# Editing a minibinder against a propionyl-CoA carboxylase beta chain

The target is probable propionyl-CoA carboxylase beta chain 5, from Actinomycetes.

Target sequence: MSHDLTTTAGKIADFRDRQARAEQPSGPEAIEKQHARGKNTARERIDMLLDEDSFVEFDALAVHRSTAFGMEKKKPLGDGVVSGYGTVDGRLVAIYSQEFSVYGGSLSQVNGEKIVKVQEFALRNGCPMVGINDGGGARIQEGVASLAMFADIFRNNVHSSGVVPQISLIMGRAPAGRPTPPPSPTTS

Starting binder: MFHLVADLDDDDDDDDVERLFLEAARLFIRELIDLGEFDPEDFAELRALFFRIFREVYEELSR

Backbone model:
């Protein structure tokens, strides 16, 4: 939809349209594919975990900045991570959730920056951080920049140790092959 | 860091296995917050806590 950006009403309407698009960054068909695989979206998982209506999102409209490999043609809003904070039984929790439908859930420079912001928020506020992980490794198309974000995230994991609880929920599927273990905690 | 894995590679069977897992994770997070502080050597105890919670949620939703 096109809105008159010279008026306040038009600016607000445009902002609301972009926020709505950020809720389905890969569109409704990608959601159906995820549901057919028994997977919920990143937002659905956050909604299942947090208190109703408690989620406050960071940087919903962020997009990747790559022009390599034709990527400038596909800039999903949020760049594959939904991030922010909310509550569990009224208690503050910082959270991010990877969206598998966006570049296979790969870690990028921009979505890595979003994850780091969540980690820093948890440390600053003394609250737990929760990561809902569903994705592959580095976004190869972004090269060294994506690998550097693994290092930043790891550094913050080390700084958080003994300061705030860190909980990683691993939602990814095992590689093709068997057997597939049932849902359960692991020692990793 | 505590890693909780919901390996959902099995297509499917079912009921929303993710919903069961996330409900158990929610209750586990609540217990961790209520504990306030914990010794890293308590990992086995915390894993046992999660297994107990998950079993209770599974039994309740399987009725």
């Amino acid at each position: 939809m096109s809105h008159d950006l010279t008026t306040t009403a038009g600016k607000i309407a445009d902002f609301r349209d972009r926020q709505a698009r950020a809720e389905q960054p890969s569109g409704p068909e990608a959601i159906e594919k995820q549901h057919a695989r028994g997977k919920n979206t990143a937002r659905e998982r956050i909604d299942m975990l947090l208190d109703e209506d408690s989620f406050v999102e960071f940087d919903a409209l962020a997009v990747h900045r790559s022009t390599a490999f034709g990527m400038e043609k596909k800039k999903p809003l949020g760049d594959g991570v939904v991030s922010g904070y909310g509550t569990v039984d009224g208690r503050l929790v910082a959270i991010y959730s990877q969206e598998f439908s966006v570049y296979g859930g790969s870690l990028s420079q921009v979505n890595g920056e979003k994850i780091v912001k969540v980690q820093e928020f948890a440390l600053r506020n003394g609250c737990p951080m929760v990561g809902i992980n569903d994705g592959g490794g580095a976004r190869i198309q972004e090269g060294v920049a994506s690998l550097a974000m693994f290092a930043d995230i790891f550094r913050n994991n080390v700084h958080s140790s003994g300061v705030v609880p860190q909980i990683s929920l691993i939602m990814g599927r095992a590689p093709a092959g068997r057997p597939t273990p049932p849902p359960s905690p692991t020692t990793s | 860091m505590f890693h909780l894995v919901a390996d959902l590679d099995d297509d499917d069977d079912d009921d929303d296995v993710e919903r069961l897992f996330l409900e158990a994770a929610r209750l586990f997070i609540r217990e961790l917050i209520d504990l306030g502080e914990f010794d890293p050597e308590d990992f086995a105890e915390l894993r046992a806590l999660f297994f107990r919670i998950f079993r209770e949620v599974y039994e309740e939703l399987s009725r």

All structures and binding outcomes here are model predictions, so experiments might show something different.

## D7G, D11E and L22Q

Does this variant lose predicted affinity relative to the start? Yes, it does. G7 makes the binder's strand more flexible, E11 lengthens an acidic loop residue, and Q22 makes a hydrophobic helix position polar. Neither design has a dependable placement on the target, so contacts cannot explain the loss. The start remains the running best.

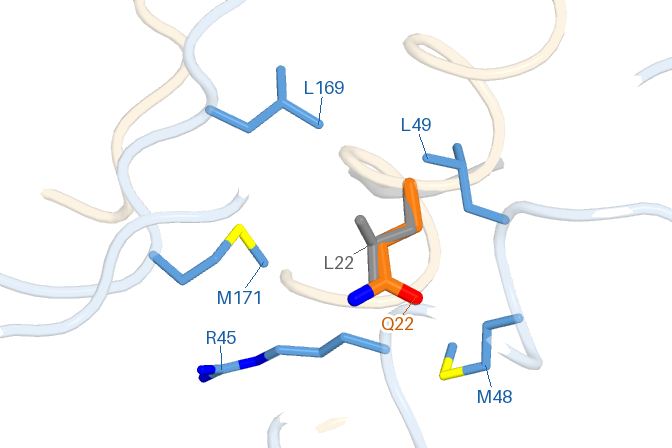
L22Q near target R45, M48 and M171, with the old side chain gray, the new one orange and target residues blue. Only one of the repeated predictions is pictured each time, with dashes for its possible hydrogen bonds; the text follows the consensus of the predictions, so the two can differ.

## D14S

Is predicted binding preserved, improved or reduced following D14S? It is roughly preserved. Serine removes a negative charge from the binder's acidic loop, but the model still cannot place the binder confidently. The edit is dropped.

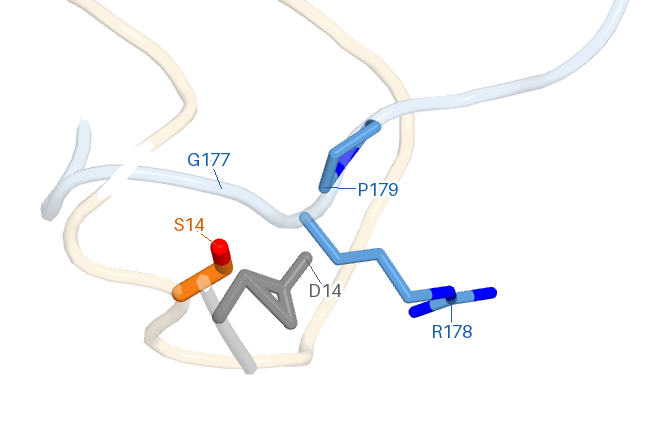
D14S near target G177, R178 and P179.

## M1L, A25E and R26V

Is this variant worth pursuing? No, it is predicted to bind worse. Besides swapping the terminal methionine, it adds an acid to the binder's first helix and removes a base. With both poses uncertain, the cause is unclear, and the start stands.

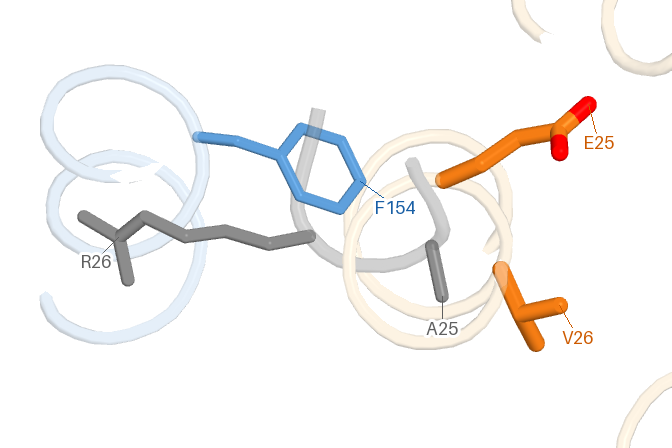
R26V and A25E near target F154, with the old binder overlaid on the new pose.

## D9P

The D9P variant should bind better than the running best: agree or disagree? Disagree; the predictions are about equal. Proline restricts the binder's loop but makes no lasting contact with the target, and it is not kept.

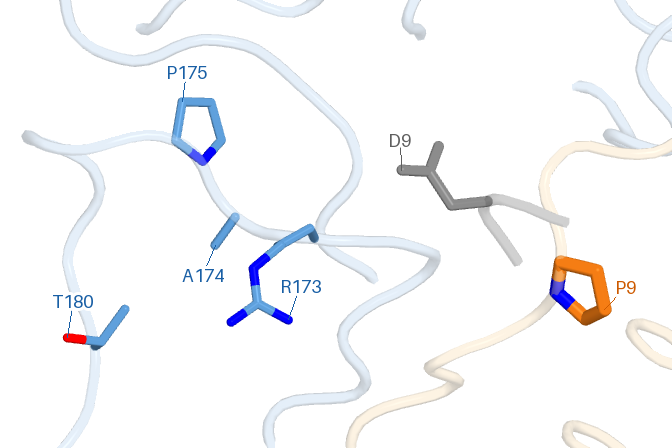
D9P near target R173, A174 and P175.

## D7Q

Does the D7Q variant lose predicted affinity? No, it gains affinity. The binder now has a credible pose, with Q7 on its strand resting against target I170. Glutamine is longer than aspartate and uncharged, which probably suits this hydrophobic neighbor. This variant becomes the running best.

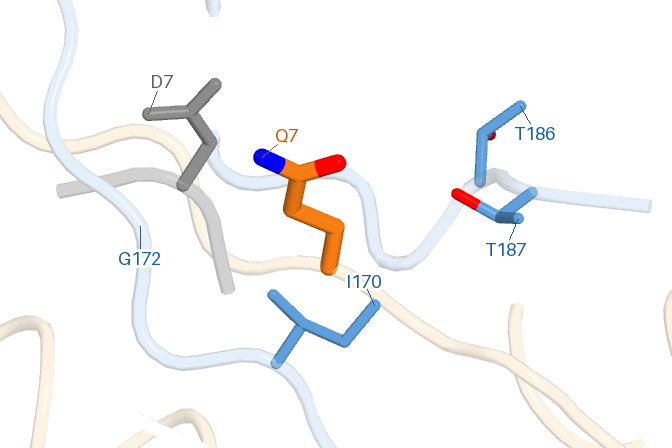
D7Q near target I170 and G172, with the old binder overlaid on the new pose.

## I29T

Is modelled binding preserved, improved or reduced following I29T? It is reduced. I29, in the binder's first helix, nestles against target L49, V88 and I167. Smaller, polar threonine probably fills this hydrophobic patch poorly, and the pose becomes uncertain. I29 stays.

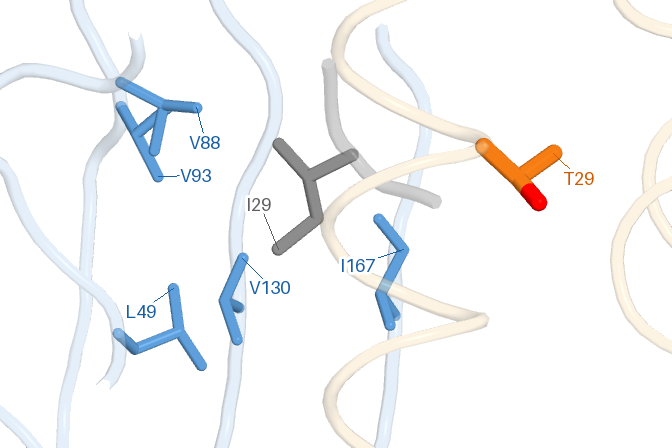
I29T near target L49, V88 and I167, overlaid on the earlier pose.

## V5I

Is V5I worth pursuing? Not for binding, which is predicted to be about the same. Both side chains lie against target I170, so this strand position seems to accept an extra carbon. Binder H3 loses its hydrogen bond to target S168 without evident cost. V5 stays.

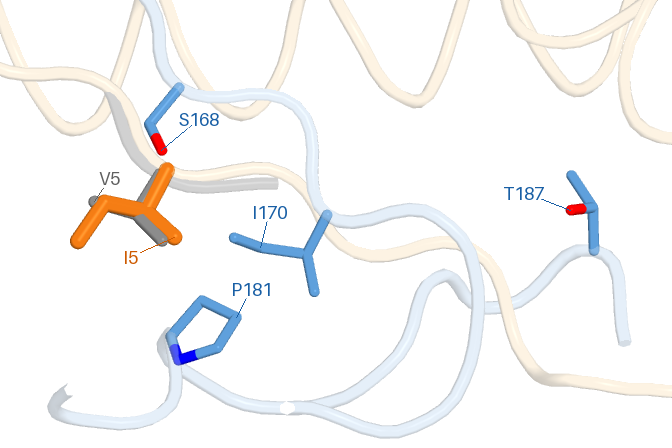
V5I near target S168 and I170.

## L8F, E18I and D34S

This variant should outdo the running best: agree or disagree? Disagree; it is predicted to bind worse and has no reliable pose.

Binder L8 touches target M171 and pairs its backbone with I170 and G172. In the binder's first helix, E18 hydrogen-bonds to target N40 and forms a salt bridge with R45, while D34 forms one with target R91. Isoleucine and serine cannot supply those charges, and phenylalanine adds bulk. Any of the edits could be responsible, and none is kept.

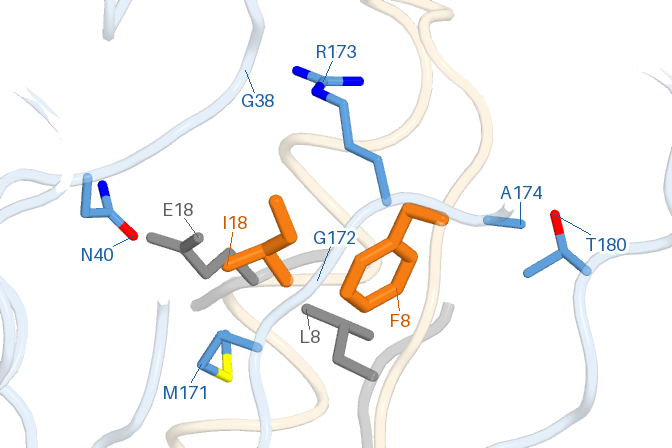
E18I and L8F near target N40, M171 and G172.

## L4Y

Does the L4Y variant lose predicted affinity? Yes, by a wide margin, and its pose is uncertain. Binder L4 makes backbone hydrogen bonds with target Q166 and S168, pairing the two strands. Tyrosine has the same backbone groups, so those contacts do not explain the loss, though its larger ring may be hard to accommodate. L4 stays.

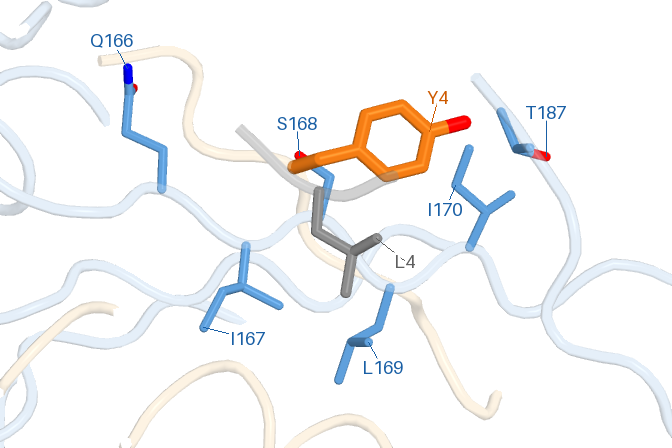
L4Y near target Q166, I167 and S168, overlaid on the earlier pose.

## D12S, R26M and D34A

Is predicted binding preserved, improved or reduced following these edits? It is greatly reduced, leaving no dependable pose.

Binder D12 has no persistent target contact. R26, however, reaches from the first helix to form salt bridges with target D51 and D89, hydrogen-bond to the L49 backbone and lean on V88. Methionine cannot replace those polar interactions, and A34 cannot form the salt bridge to target R91. Lost charge pairing is a plausible cause, but the edits' effects cannot be separated. All are dropped.

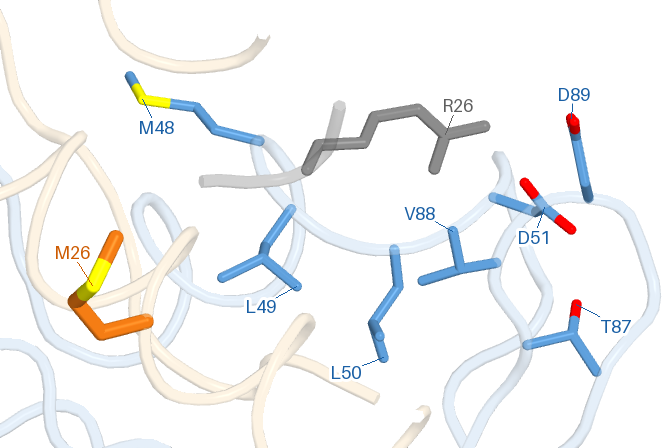
R26M near target L49, D51 and D89, overlaid on the earlier pose.

## R26K

Is R26K worth pursuing? No, it is predicted to bind far worse, with no clear placement. Lysine keeps the positive charge, so charge alone appears insufficient. Arginine's broad guanidinium group can probably engage target D51, D89 and the L49 backbone together in a way that a single amine cannot. R26 stays.

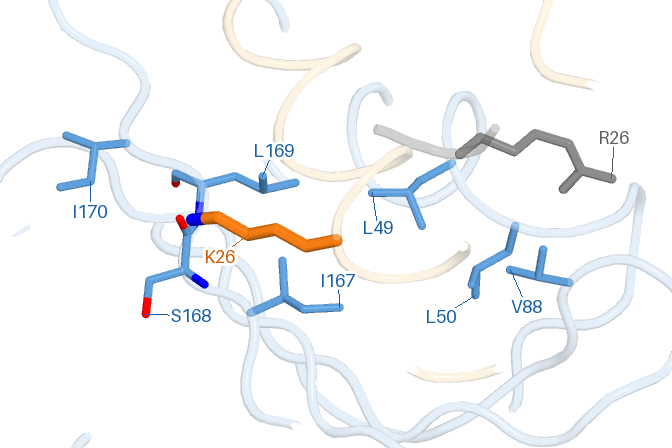
R26K near target L49, L50 and V88, overlaid on the earlier pose.

## D13L, I33F and F51D

This variant should bind better than the running best: agree or disagree? Agree; the predicted gain is large.

Binder position 13 trades its contact with target R37 for G38 and K39, while nearby D10 gains contacts with target G172 and R173. In the first helix, F33 keeps isoleucine's contacts with target R91 and P128 and also reaches V93. In the second helix, D51 gives up phenylalanine's contacts with target S184 and P185. Fuller hydrophobic packing by F33 may help, but no edit is tested alone. All three enter the running best.

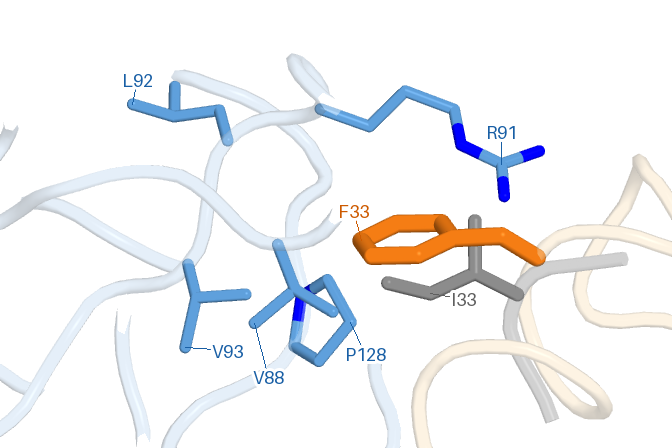
I33F near target R91, V93 and P128.

## H3Q, D9Y and F33Q

Does this variant lose predicted affinity? Yes, heavily, and the binder shifts on the target.

Binder H3 touches target Q166 and hydrogen-bonds to S168, whereas Q3 only grazes S168. Y9 loses aspartate's faint contact with target G172 and R173. Polar Q33 keeps target R91 but loses hydrophobic V93 and P128. Binder V5 and D10 also shed contacts. Poorer packing at position 33 may contribute, though the blame cannot be assigned. The running best is unchanged.

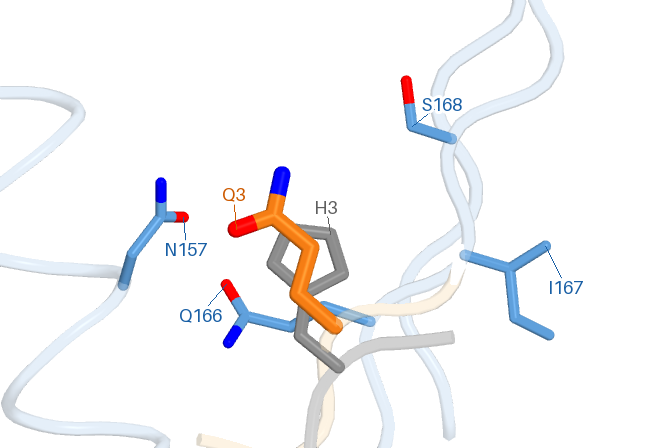
H3Q near target Q166, I167 and S168.

## V17S

Is modelled binding preserved, improved or reduced following V17S? It is improved, although neither residue at this first-helix position holds a contact with the target. Elsewhere, binder Q7 gains a hydrogen bond to the target G172 backbone. Binder D10 leaves target R173 to form a salt bridge with R37 and touch K39, which binder L13 releases. The benefit may be indirect, through a resettling of the preceding loop. V17S joins the running best.

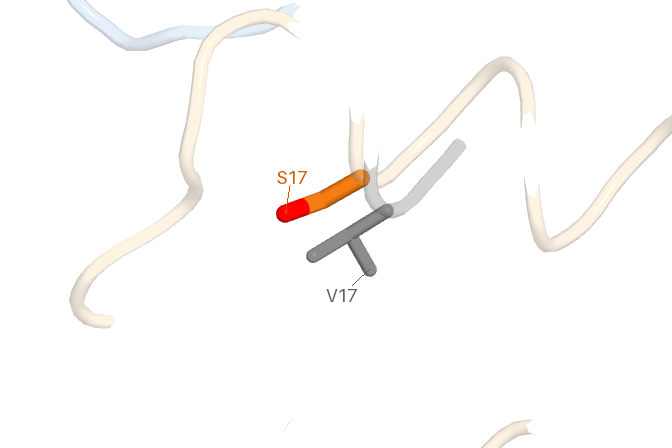
V17S, with no target residue close enough to draw.

## F2L

Is F2L worth pursuing? Not for binding; the prediction barely changes. Leucine keeps the backbone hydrogen bond with target Q166 but loses the ring's contact with P165, and binder V5 loses contact with target S168. Those side-chain contacts seem dispensable here. F2 stays.

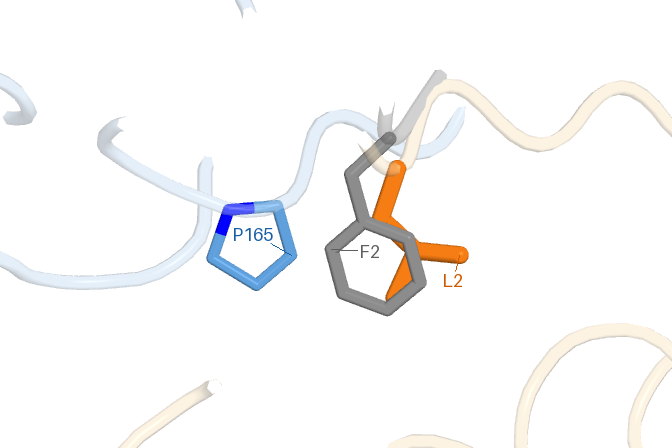
F2L near target P165.

## What the predictions favor

The best design overall carries D7Q, D13L, V17S, I33F and F51D. It has a confidently modelled interface and is predicted to bind far better than the start.

Final binder: MFHLVAQLDDDDLDDDSERLFLEAARLFIRELFDLGEFDPEDFAELRALFDRIFREVYEELSR

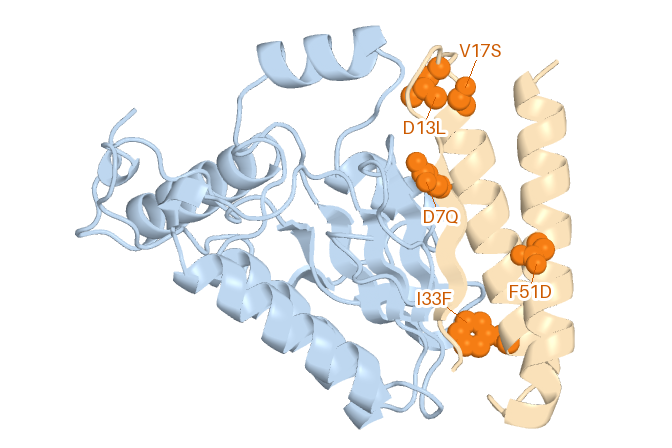
The final complex, with the target pale blue, the binder pale orange and side chains changed from the start as orange spheres.

The predictions favor a binder strand whose residues 2, 4, 6 and 8 pair their backbones with the target stretch from Q166 to G172. Beside target I170, glutamine is preferred to aspartate at binder position 7, and either valine or isoleucine suits position 5.

They also favor a hydrophobic helix face. Binder F21, L22 and A25 cover target L169 and M171, I29 meets V88 and I167, and F33 reaches V93 and P128. Charge pairs surround this face: binder R26 with target D51 and D89, E18 with R45, D34 with R91, and the loop's D10 with R37 and K39. Of these binder residues, only I29 and R26 are tested alone in a confident pose.

The clearest things to avoid are tyrosine at binder position 4, lysine in place of R26 and threonine in place of I29. Removing the acids at 18 and 34 or making position 33 polar also looks risky, though that evidence comes only from combined edits.